Side-chain edits in a minibinder against a Streptomyces DUF6624 protein

A surface that mixes charged groups, exposed backbone and small hydrophobic patches poses a chemical problem: a binder must cover the nonpolar parts while replacing the hydrogen bonds that the polar parts made with water. The site on this DUF6624 domain-containing protein from Streptomyces was such a surface. Every structure and binding effect described here was predicted by computer rather than measured.

Target sequence: MEHRTADTSPAGPLQAGAEPCASEPLLRPHLARELIAAAEQASTHWSRRIRHQLAAIEVGQARHADHANGRLLGRILAEHGWHGHRLVGREGCRAAWQLALHADDDLNVQRAAARLLHCAVQDDDAPAVQWAHLHDRVLISTGRPQEYGTQYLLTADAVERYPVREPDGLDTRRSRLGLPPAADTISALRRRLALAAAHPDTGDTVVLTPLASAA

Starting minibinder: MSFLKFINKKYEDLTEEEIKELKELYKKIKKEAKEDDNEDMKKFLELMRNYGLSRGQREVFKEVDEEEDE

Structure prediction before any mutation:
């Protein structure tokens, strides 16, 4: 009980050896690597999709890959719960979150992921901002207004925020989670996407993206 | 039912069950826009009607609006 890792503590105060506040190793380092690799592999298609740079067959391939990753995520959630910082580290947690955000073909997986991520936030094992994005994704997937304004409609020539509940309170809700003002966020997104050249025969005329994917 | 799986689907590719699901989703969105007095939801509803998330969705939403005007 004295420490949960054998020898991998960061350097502590002066004492020789082991102890000051030891950092904990990941409980599932192989799982962390698997999640990170899946998200990295998909990130190229996510980036091209929001810029309307995928032809129709490529959109189908990207959807198939996201569906397969969603099924993987569903199995991991059933066995381990949310992929929090302790289980897979911050990078693994972020990767799992990105995969969940793109699991649009399986709303049951997205809902389960959102609930488990919320529990991990309450246990200080995942960032609240990640939950807010996934929570909003679930809301828009069921045709409801979003809570934090993290989801955007992208066409070849426009960036629009998906509707929010109680827009007068939006920035108050965002600030509690450390999100920047909504107006700054959409302005930054518009600037980031302004120079992209769409594929002339793109398979997606409208993309609903979480802002994190646009970064 | 996920709204997102229909967003780029053509009308001729929609099944009767998918049309029914889209009609139900659209009615919920209209109700929320009216009840919440939500300017972003009103703008989104305009996008759905006029610029279309897809042509298939626009045709379904037009059917709902025509039914409710009677």
């Amino acid at each position: 009980m004295e420490h949960r890792t054998a020898d991998t503590s960061p350097a502590g105060p002066l004492q020789a050896g082991a102890e000051p506040c030891a950092s904990e190793p990941l409980l599932r380092p192989h799982l962390a690597r698997e999640l990170i690799a899946a998200a990295e592999q998909a990130s190229t298609h996510w980036s091209r999709r929001i810029r309307h740079q995928l032809a129709a067959i490529e959109v189908g391939q990207a959807r198939h890959a996201d569906h397969a990753n969603g099924r993987l995520l569903g199995r991991i959630l059933a066995e381990h719960g949310w992929h929090g910082h302790r289980l897979v580290g911050r990078e693994g947690c972020r990767a799992a979150w990105q995969l969940a955000l793109h699991a649009d073909d399986d709303l049951n997986v997205q809902r389960a992921a959102a609930r488990l991520l919320h529990c991990a936030v309450q246990d200080d094992d995942a960032p609240a901002v990640q939950w807010a994005h996934l929570h909003d994704r679930v809301l828009i997937s069921t045709g409801r207004p979003q809570e934090y304004g993290t989801q955007y409609l992208l066409t070849a020539d426009a960036v629009e925020r998906y509707p929010v509940r109680e827009p007068d309170g939006l920035d108050t809700r965002r600030s509690r989670l450390g999100l920047p003002p909504a107006a700054d966020t959409i302005s930054a997104l518009r600037r980031r996407l302004a120079l992209a050249a769409a594929h002339p025969d793109t398979g997606d005329t409208v993309v609903l993206t979480p802002l994190a994917s646009a970064a | 039912m996920s709204f997102l799986k229909f967003i780029n689907k053509k009308y001729e590719d929609l099944t009767e069950e998918e049309i029914k699901e889209l009609k139900e989703l659209y009615k919920k969105i209209k109700k929320e826009a009216k009840e919440d007095d939500n300017e972003d939801m009103k703008k989104f509803l305009e996008l759905m009607r006029n610029y279309g998330l897809s042509r298939g969705q626009r045709e379904v939403f037009k059917e709902v609006d025509e039914e409710e005007d009677e």

The binder's N-terminal loop lay against target Ile140, Ser141 and the stretch around Thr205. Its first helix reached target Gly143 and Pro145, and its second covered Leu153, Tyr162 and Pro163. Each mutant was compared with the parent sequence, the best design up to that point.

The first mutant combined F3V and L25T. Binder Phe3 had rested on target Ser141, their backbones hydrogen bonded, while Leu25 grazed target Thr142 and Gly143. Predicted affinity fell, and the edits were dropped. No reliable binding arrangement emerged. Both new residues branch close to the backbone, which might have disturbed the local conformation, but their effects could not be separated.

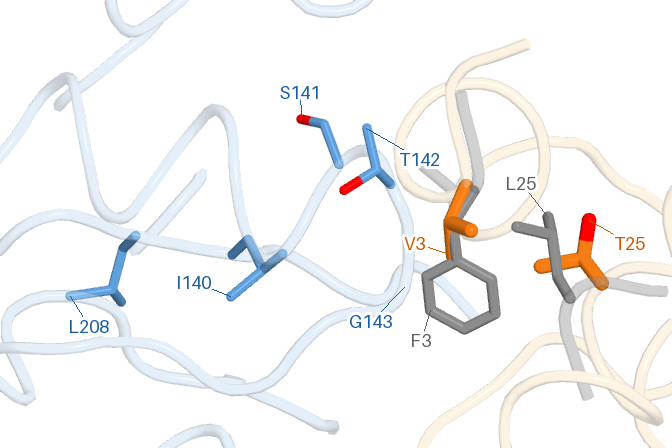
F3V and L25T near target Ser141, Thr142 and Gly143, with old side chains in gray, new ones in orange and target residues in blue. Dashes in these pictures mark polar contacts in a single prediction; the text counts only contacts that most of the models share.

F3L came next, together with L47W in the second helix. Binder Phe3 had the same hold on target Ser141, and Leu47 had touched target Glu160. Predicted binding was greatly improved, and this mutant became the parent sequence. Leu3 kept the Ser141 contacts, while Trp47 lay on target Leu153, Tyr162 and Pro163. The binder also shifted, its Ser2 bonding to Ser141 and its Leu4 trading target Leu208 for Val207. A broad indole ring plausibly suited the hydrophobic patch, although neither edit was tested alone.

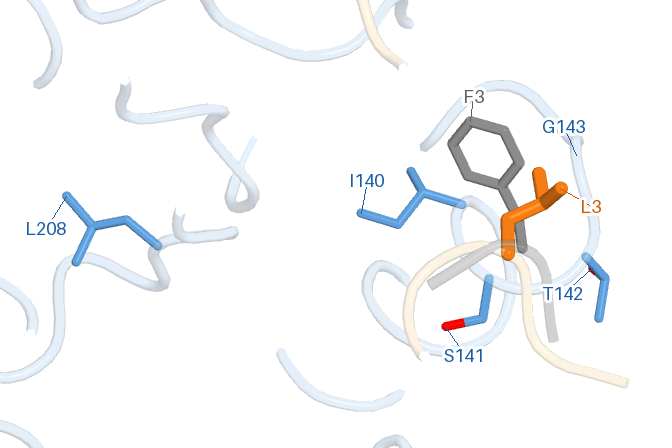
F3L beside target Ile140, Ser141 and Thr142.

Another mutant paired L4M with G52H. Binder Leu4 had nestled among target Asp104, Arg137, Ile140, Ser141 and Val207, and Gly52 had skimmed Leu153 and Tyr162. Predicted binding was essentially unchanged, so the parent sequence stayed. Met4 lost Arg137 but reached Tyr162, and His52 only brushed target Thr155 and Thr205. Flexible, nonpolar methionine apparently filled the space about as well as leucine.

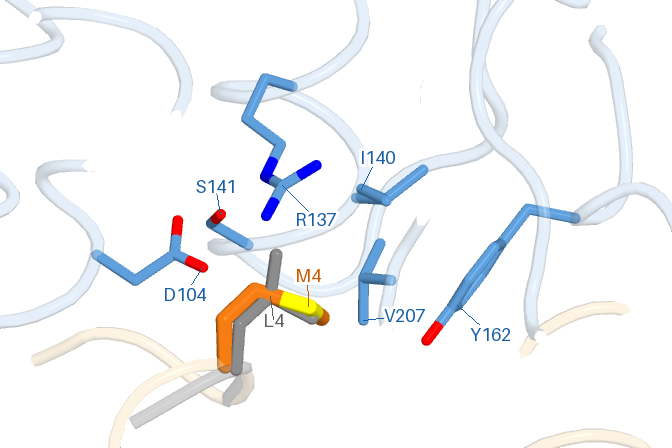
L4M among target Asp104, Arg137, Ile140, Ser141, Tyr162 and Val207.

L4Y put an aromatic ring into that same niche, while W47L removed the indole from target Leu153, Tyr162 and Pro163. The pair was predicted to weaken binding severely and was discarded. The complex had no dependable model. Tyrosine may have crowded the niche, leucine may have left the patch poorly covered, or both.

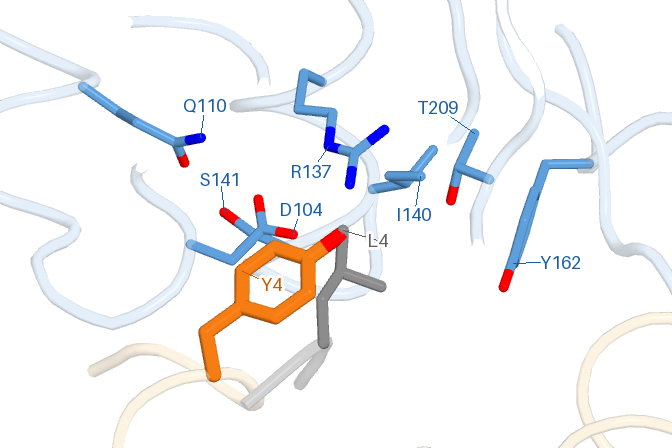
L4Y with target Asp104, Arg137, Ile140, Ser141 and Tyr162.

The single edit N38D altered a binder loop residue that had no lasting target contact in the parent sequence. Predicted affinity rose, and the edit was carried forward. Asp38 formed a salt bridge with target Arg165. Because aspartate and asparagine are almost identical in shape, the added negative charge was the likely cause.

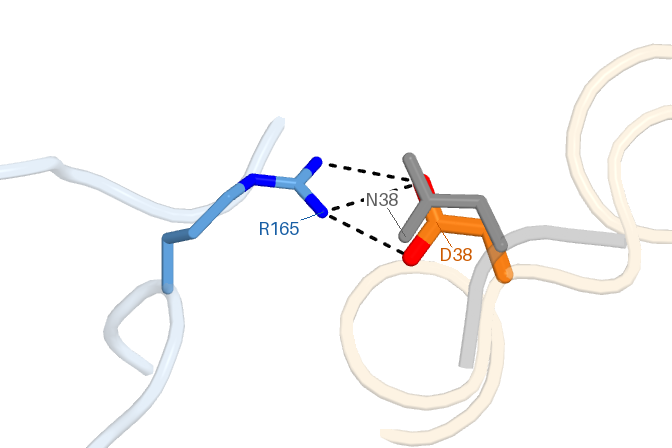
N38D next to target Arg165.

M41W and W47I both fell in the second helix, where binder Met41 had leaned on target Arg144 and Pro145, and Trp47 on the patch around Tyr162. Predicted binding was sharply reduced, and neither edit was kept. With no trustworthy docked structure, the cause stayed open: tryptophan could have been too bulky at 41, or isoleucine too short at 47.

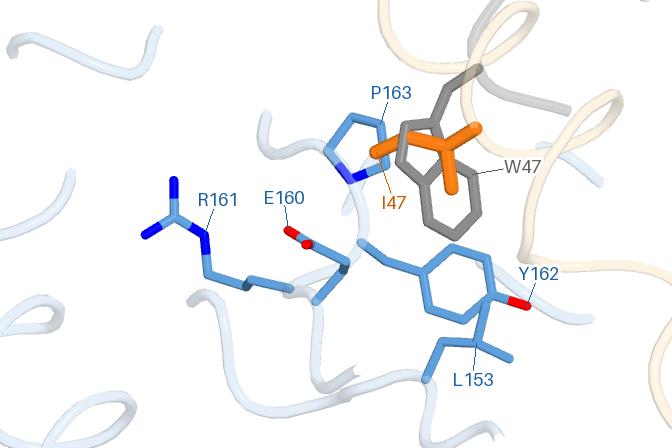
W47I by target Leu153, Tyr162 and Pro163.

I7S was tried alongside K28L. Binder Ile7 had contacted target Thr205 and Val207, whereas Lys28 had no steady partner. Predicted affinity hardly moved, and the parent sequence was retained. Ser7 hydrogen bonded to target Arg63 and Thr205, and Leu28 found no partner either. Binder Asn8 left target Asp204 and Thr205 for Val59 and Arg63, so the loop seemed to have exchanged one set of contacts for another of similar worth.

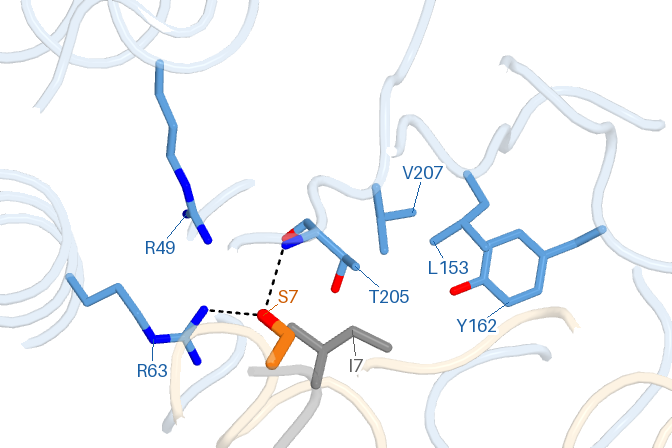
I7S near target Arg63, Thr205 and Val207.

The next mutant carried I7V and D40E. Binder Ile7 had again lain on target Thr205 and Val207, while Asp40 touched Pro145 and Arg165 and bonded to the Glu166 backbone. These edits were predicted to weaken binding and were set aside. Val7 kept both neighbors, and Glu40 even made a salt bridge with Arg165, but binder Asn8 lost its hydrogen bonds to target Asp204 and Thr205. That loss, with no new bonds for Asn8 this time, may have outweighed the salt bridge.

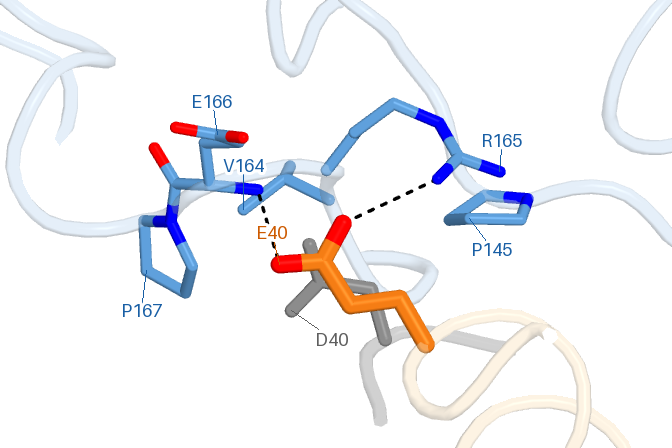
D40E beside target Pro145, Arg165 and Glu166.

In the mutant with M41L and E46K, binder Met41 had been resting on target Arg144 and Pro145, and Glu46 had no stable contact. Predicted binding was improved, making this the new parent sequence. Leu41 only lightly touched target Gly143, Arg144 and Pro145, and Lys46 made no regular contact, so the interface did not explain the gain. An effect on the binder's own helix or overall charge was possible.

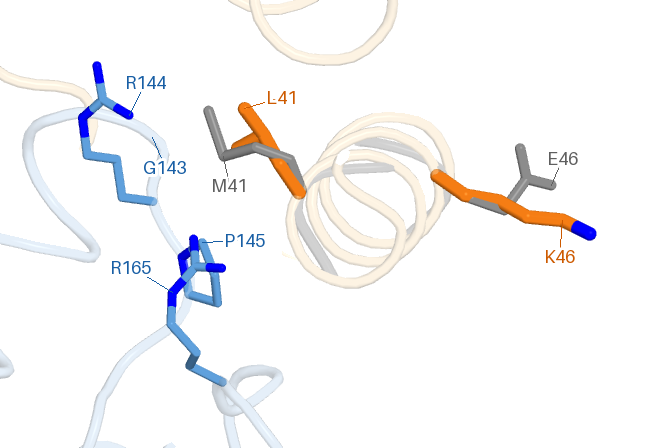
M41L and E46K, with target Gly143, Arg144, Pro145 and Arg165.

L4R and K5E changed the charges of the N-terminal loop. Binder Leu4 had occupied its niche by target Ile140, while Lys5 lay against Asp105 and bonded to Arg63 through its backbone. Predicted affinity fell steeply, and the mutant was abandoned. It could not be placed on the target with confidence. Arg4 would have brought a charge into a partly nonpolar niche, and Glu5 would have faced the like charge of Asp105, so either could have been responsible.

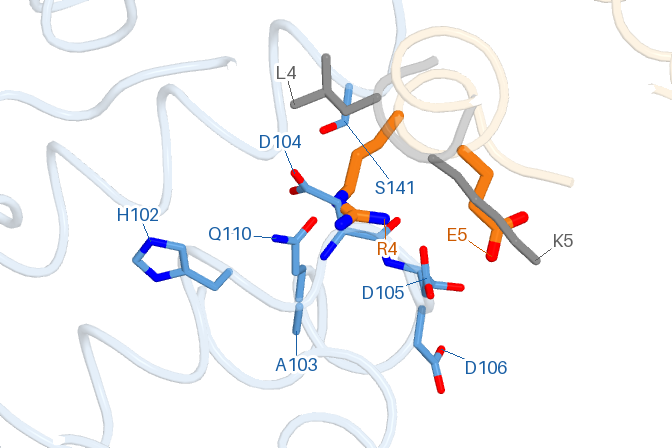
L4R and K5E laid onto the parent sequence's pose, near target Asp104, Asp105 and Ser141.

L4Y returned, now with D40Q. Binder Leu4 had its usual neighbors, and Asp40 by this stage had a salt bridge to target Arg165 as well as its bond to the Glu166 backbone. Predicted binding was heavily reduced, leaving the parent sequence in place. No convincing complex was obtained. Both mutants containing Tyr4 had now fared this way, suggesting that the niche could not take a rigid ring, though the lost charge at 40 might have contributed.

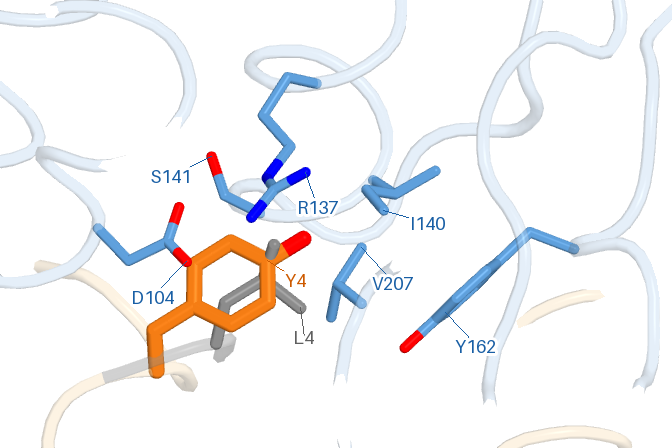
L4Y amid target Asp104, Arg137, Ile140, Ser141 and Val207.

K5R was combined with G52F. Binder Lys5 had engaged target Arg63 and Asp105, and the backbone of Gly52 had bonded to target Tyr162. Predicted affinity fell, so both were rejected. Arg5 scarcely reached Asp105, and Phe52 had no consistent contact. Binder Arg55 gained a hydrogen bond to target Thr205, but Ile7 and Asn8 lost contacts with that stretch. The bulkier residues may have loosened the N-terminal loop.

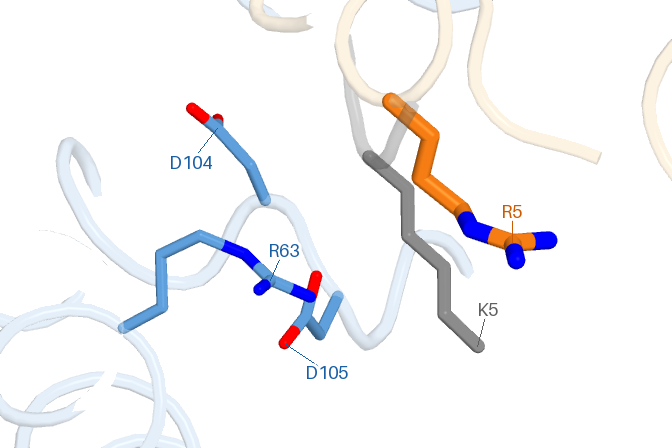
K5R near target Arg63, Asp104 and Asp105.

D40Q was then paired with W47M. Binder Asp40 had held target Arg165 and Glu166, and Trp47 had covered Leu153, Tyr162 and Pro163. Predicted binding stayed about level, and the parent sequence stood. The binder sat differently, however, with Gln40 on target Val207 and Met47 across Ile140, Gly143, Arg144, Tyr162 and Pro163. The new arrangement may have compensated for the lost contacts, so it did not show that Asp40 and Trp47 were dispensable in the old one. It did strengthen the case against Tyr4, since Gln40 was tolerated here.

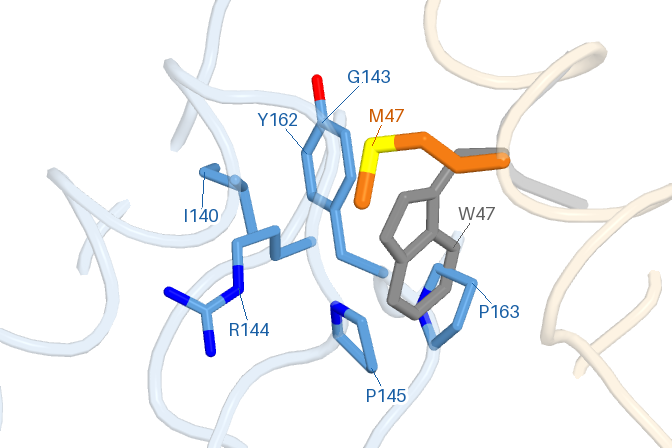
W47M, with the old binder laid onto the new pose, near target Ile140, Arg144, Tyr162 and Pro163.

R55G and Q57L lay in a binder loop and the third helix, where neither Arg55 nor Gln57 had a persistent target contact. The pair was predicted to strengthen binding and entered the parent sequence. Neither new residue engaged the target, and binder Asn8 lost some packing against target Asp204, so contacts offered no explanation. Glycine might have eased the turn, or leucine steadied the helix.

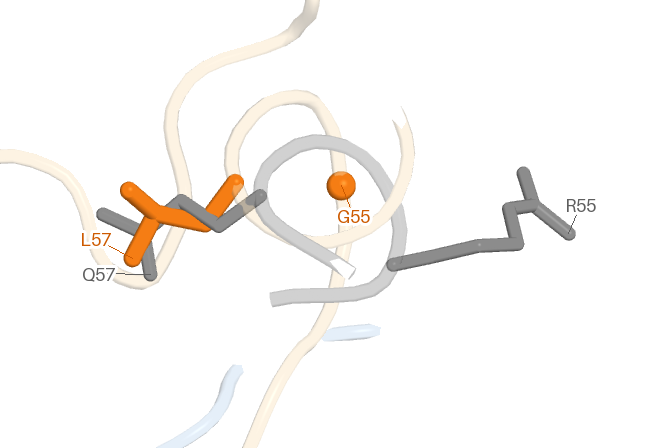
R55G and Q57L, with no target residue close enough to be drawn.

S2Q and D38W replaced binder Ser2, which had touched target Leu107, and Asp38, the partner of target Arg165. Predicted affinity dropped markedly, and the edits were not kept. No credible bound structure resulted. Losing the salt bridge was a likely cause, given the earlier effect of N38D, but the added bulk at either position could also have mattered.

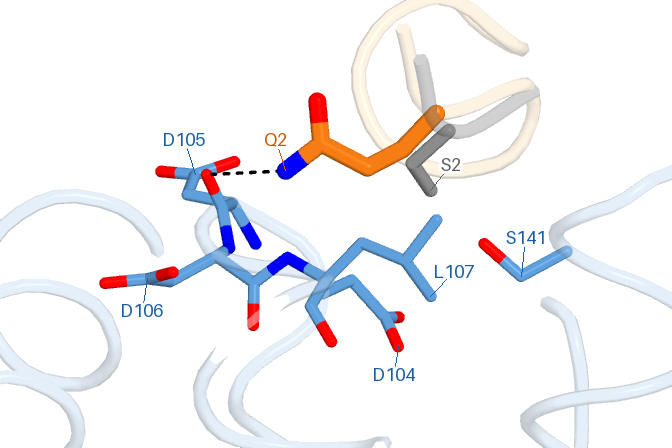
S2Q beside target Asp105, Asp106 and Leu107.

E32Q and L41F both concerned target Arg144, which had formed a salt bridge with binder Glu32 and lain against Leu41. Predicted binding was reduced, and the parent sequence was kept. Gln32 made only glancing contact with Arg144, while Phe41 touched both Arg144 and Pro145. The extra packing probably did not repay the lost charge pair, though the ring itself may have fitted poorly.

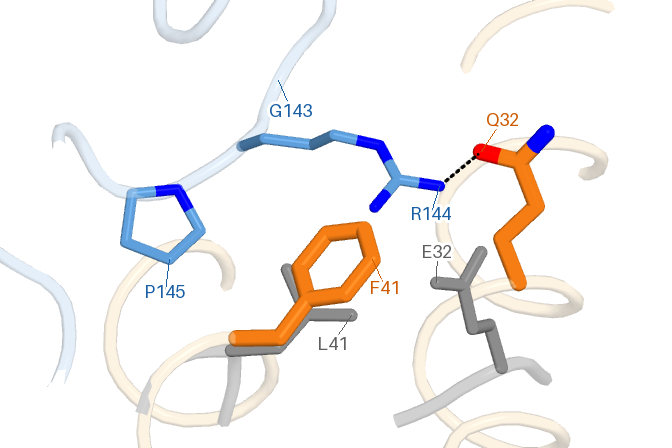
L41F and E32Q by target Gly143, Arg144 and Pro145.

The best design overall carried F3L, N38D, M41L, E46K, L47W, R55G and Q57L. Its interface was modelled with confidence, and its predicted binding was far stronger than at the start.

Final minibinder: MSLLKFINKKYEDLTEEEIKELKELYKKIKKEAKEDDDEDLKKFLKWMRNYGLSGGLREVFKEVDEEEDE

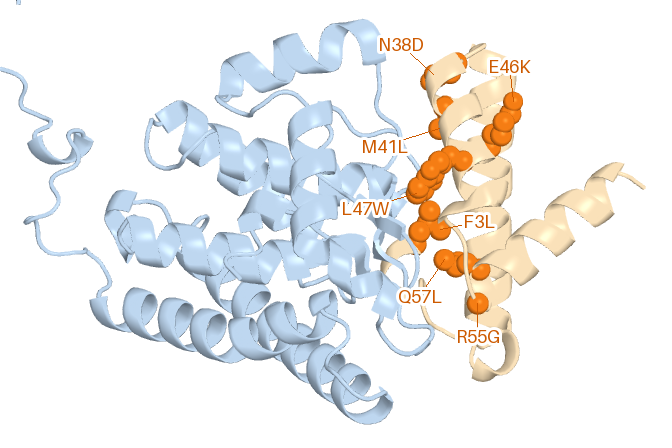
The whole final complex, with the target in pale blue, the binder in pale orange and side chains that differ from the start as orange spheres.

For this target, the predictions favored a binder with two hydrophobic anchors. One was leucine, or methionine, at position 4 beside target Ile140 and Val207, supported by the backbone bond from Leu3 to target Ser141, by Lys5 next to target Asp105, and by Asn8 bonding to target Asp204 and Thr205. The other was the aromatic pair Phe44 and Trp47 over target Tyr162 and Pro163, although position 44 was never varied.

Around these anchors the predictions favored acidic side chains facing the target's arginines: Glu32 at Arg144, and Asp38 and Asp40 at Arg165, with Asp38 the only one tested alone. On the evidence of paired edits, the choices to avoid were tyrosine or arginine at 4, an acid at 5, aromatic bulk at 41, leucine or isoleucine in place of Trp47, and removal of the charge at 32 or 38.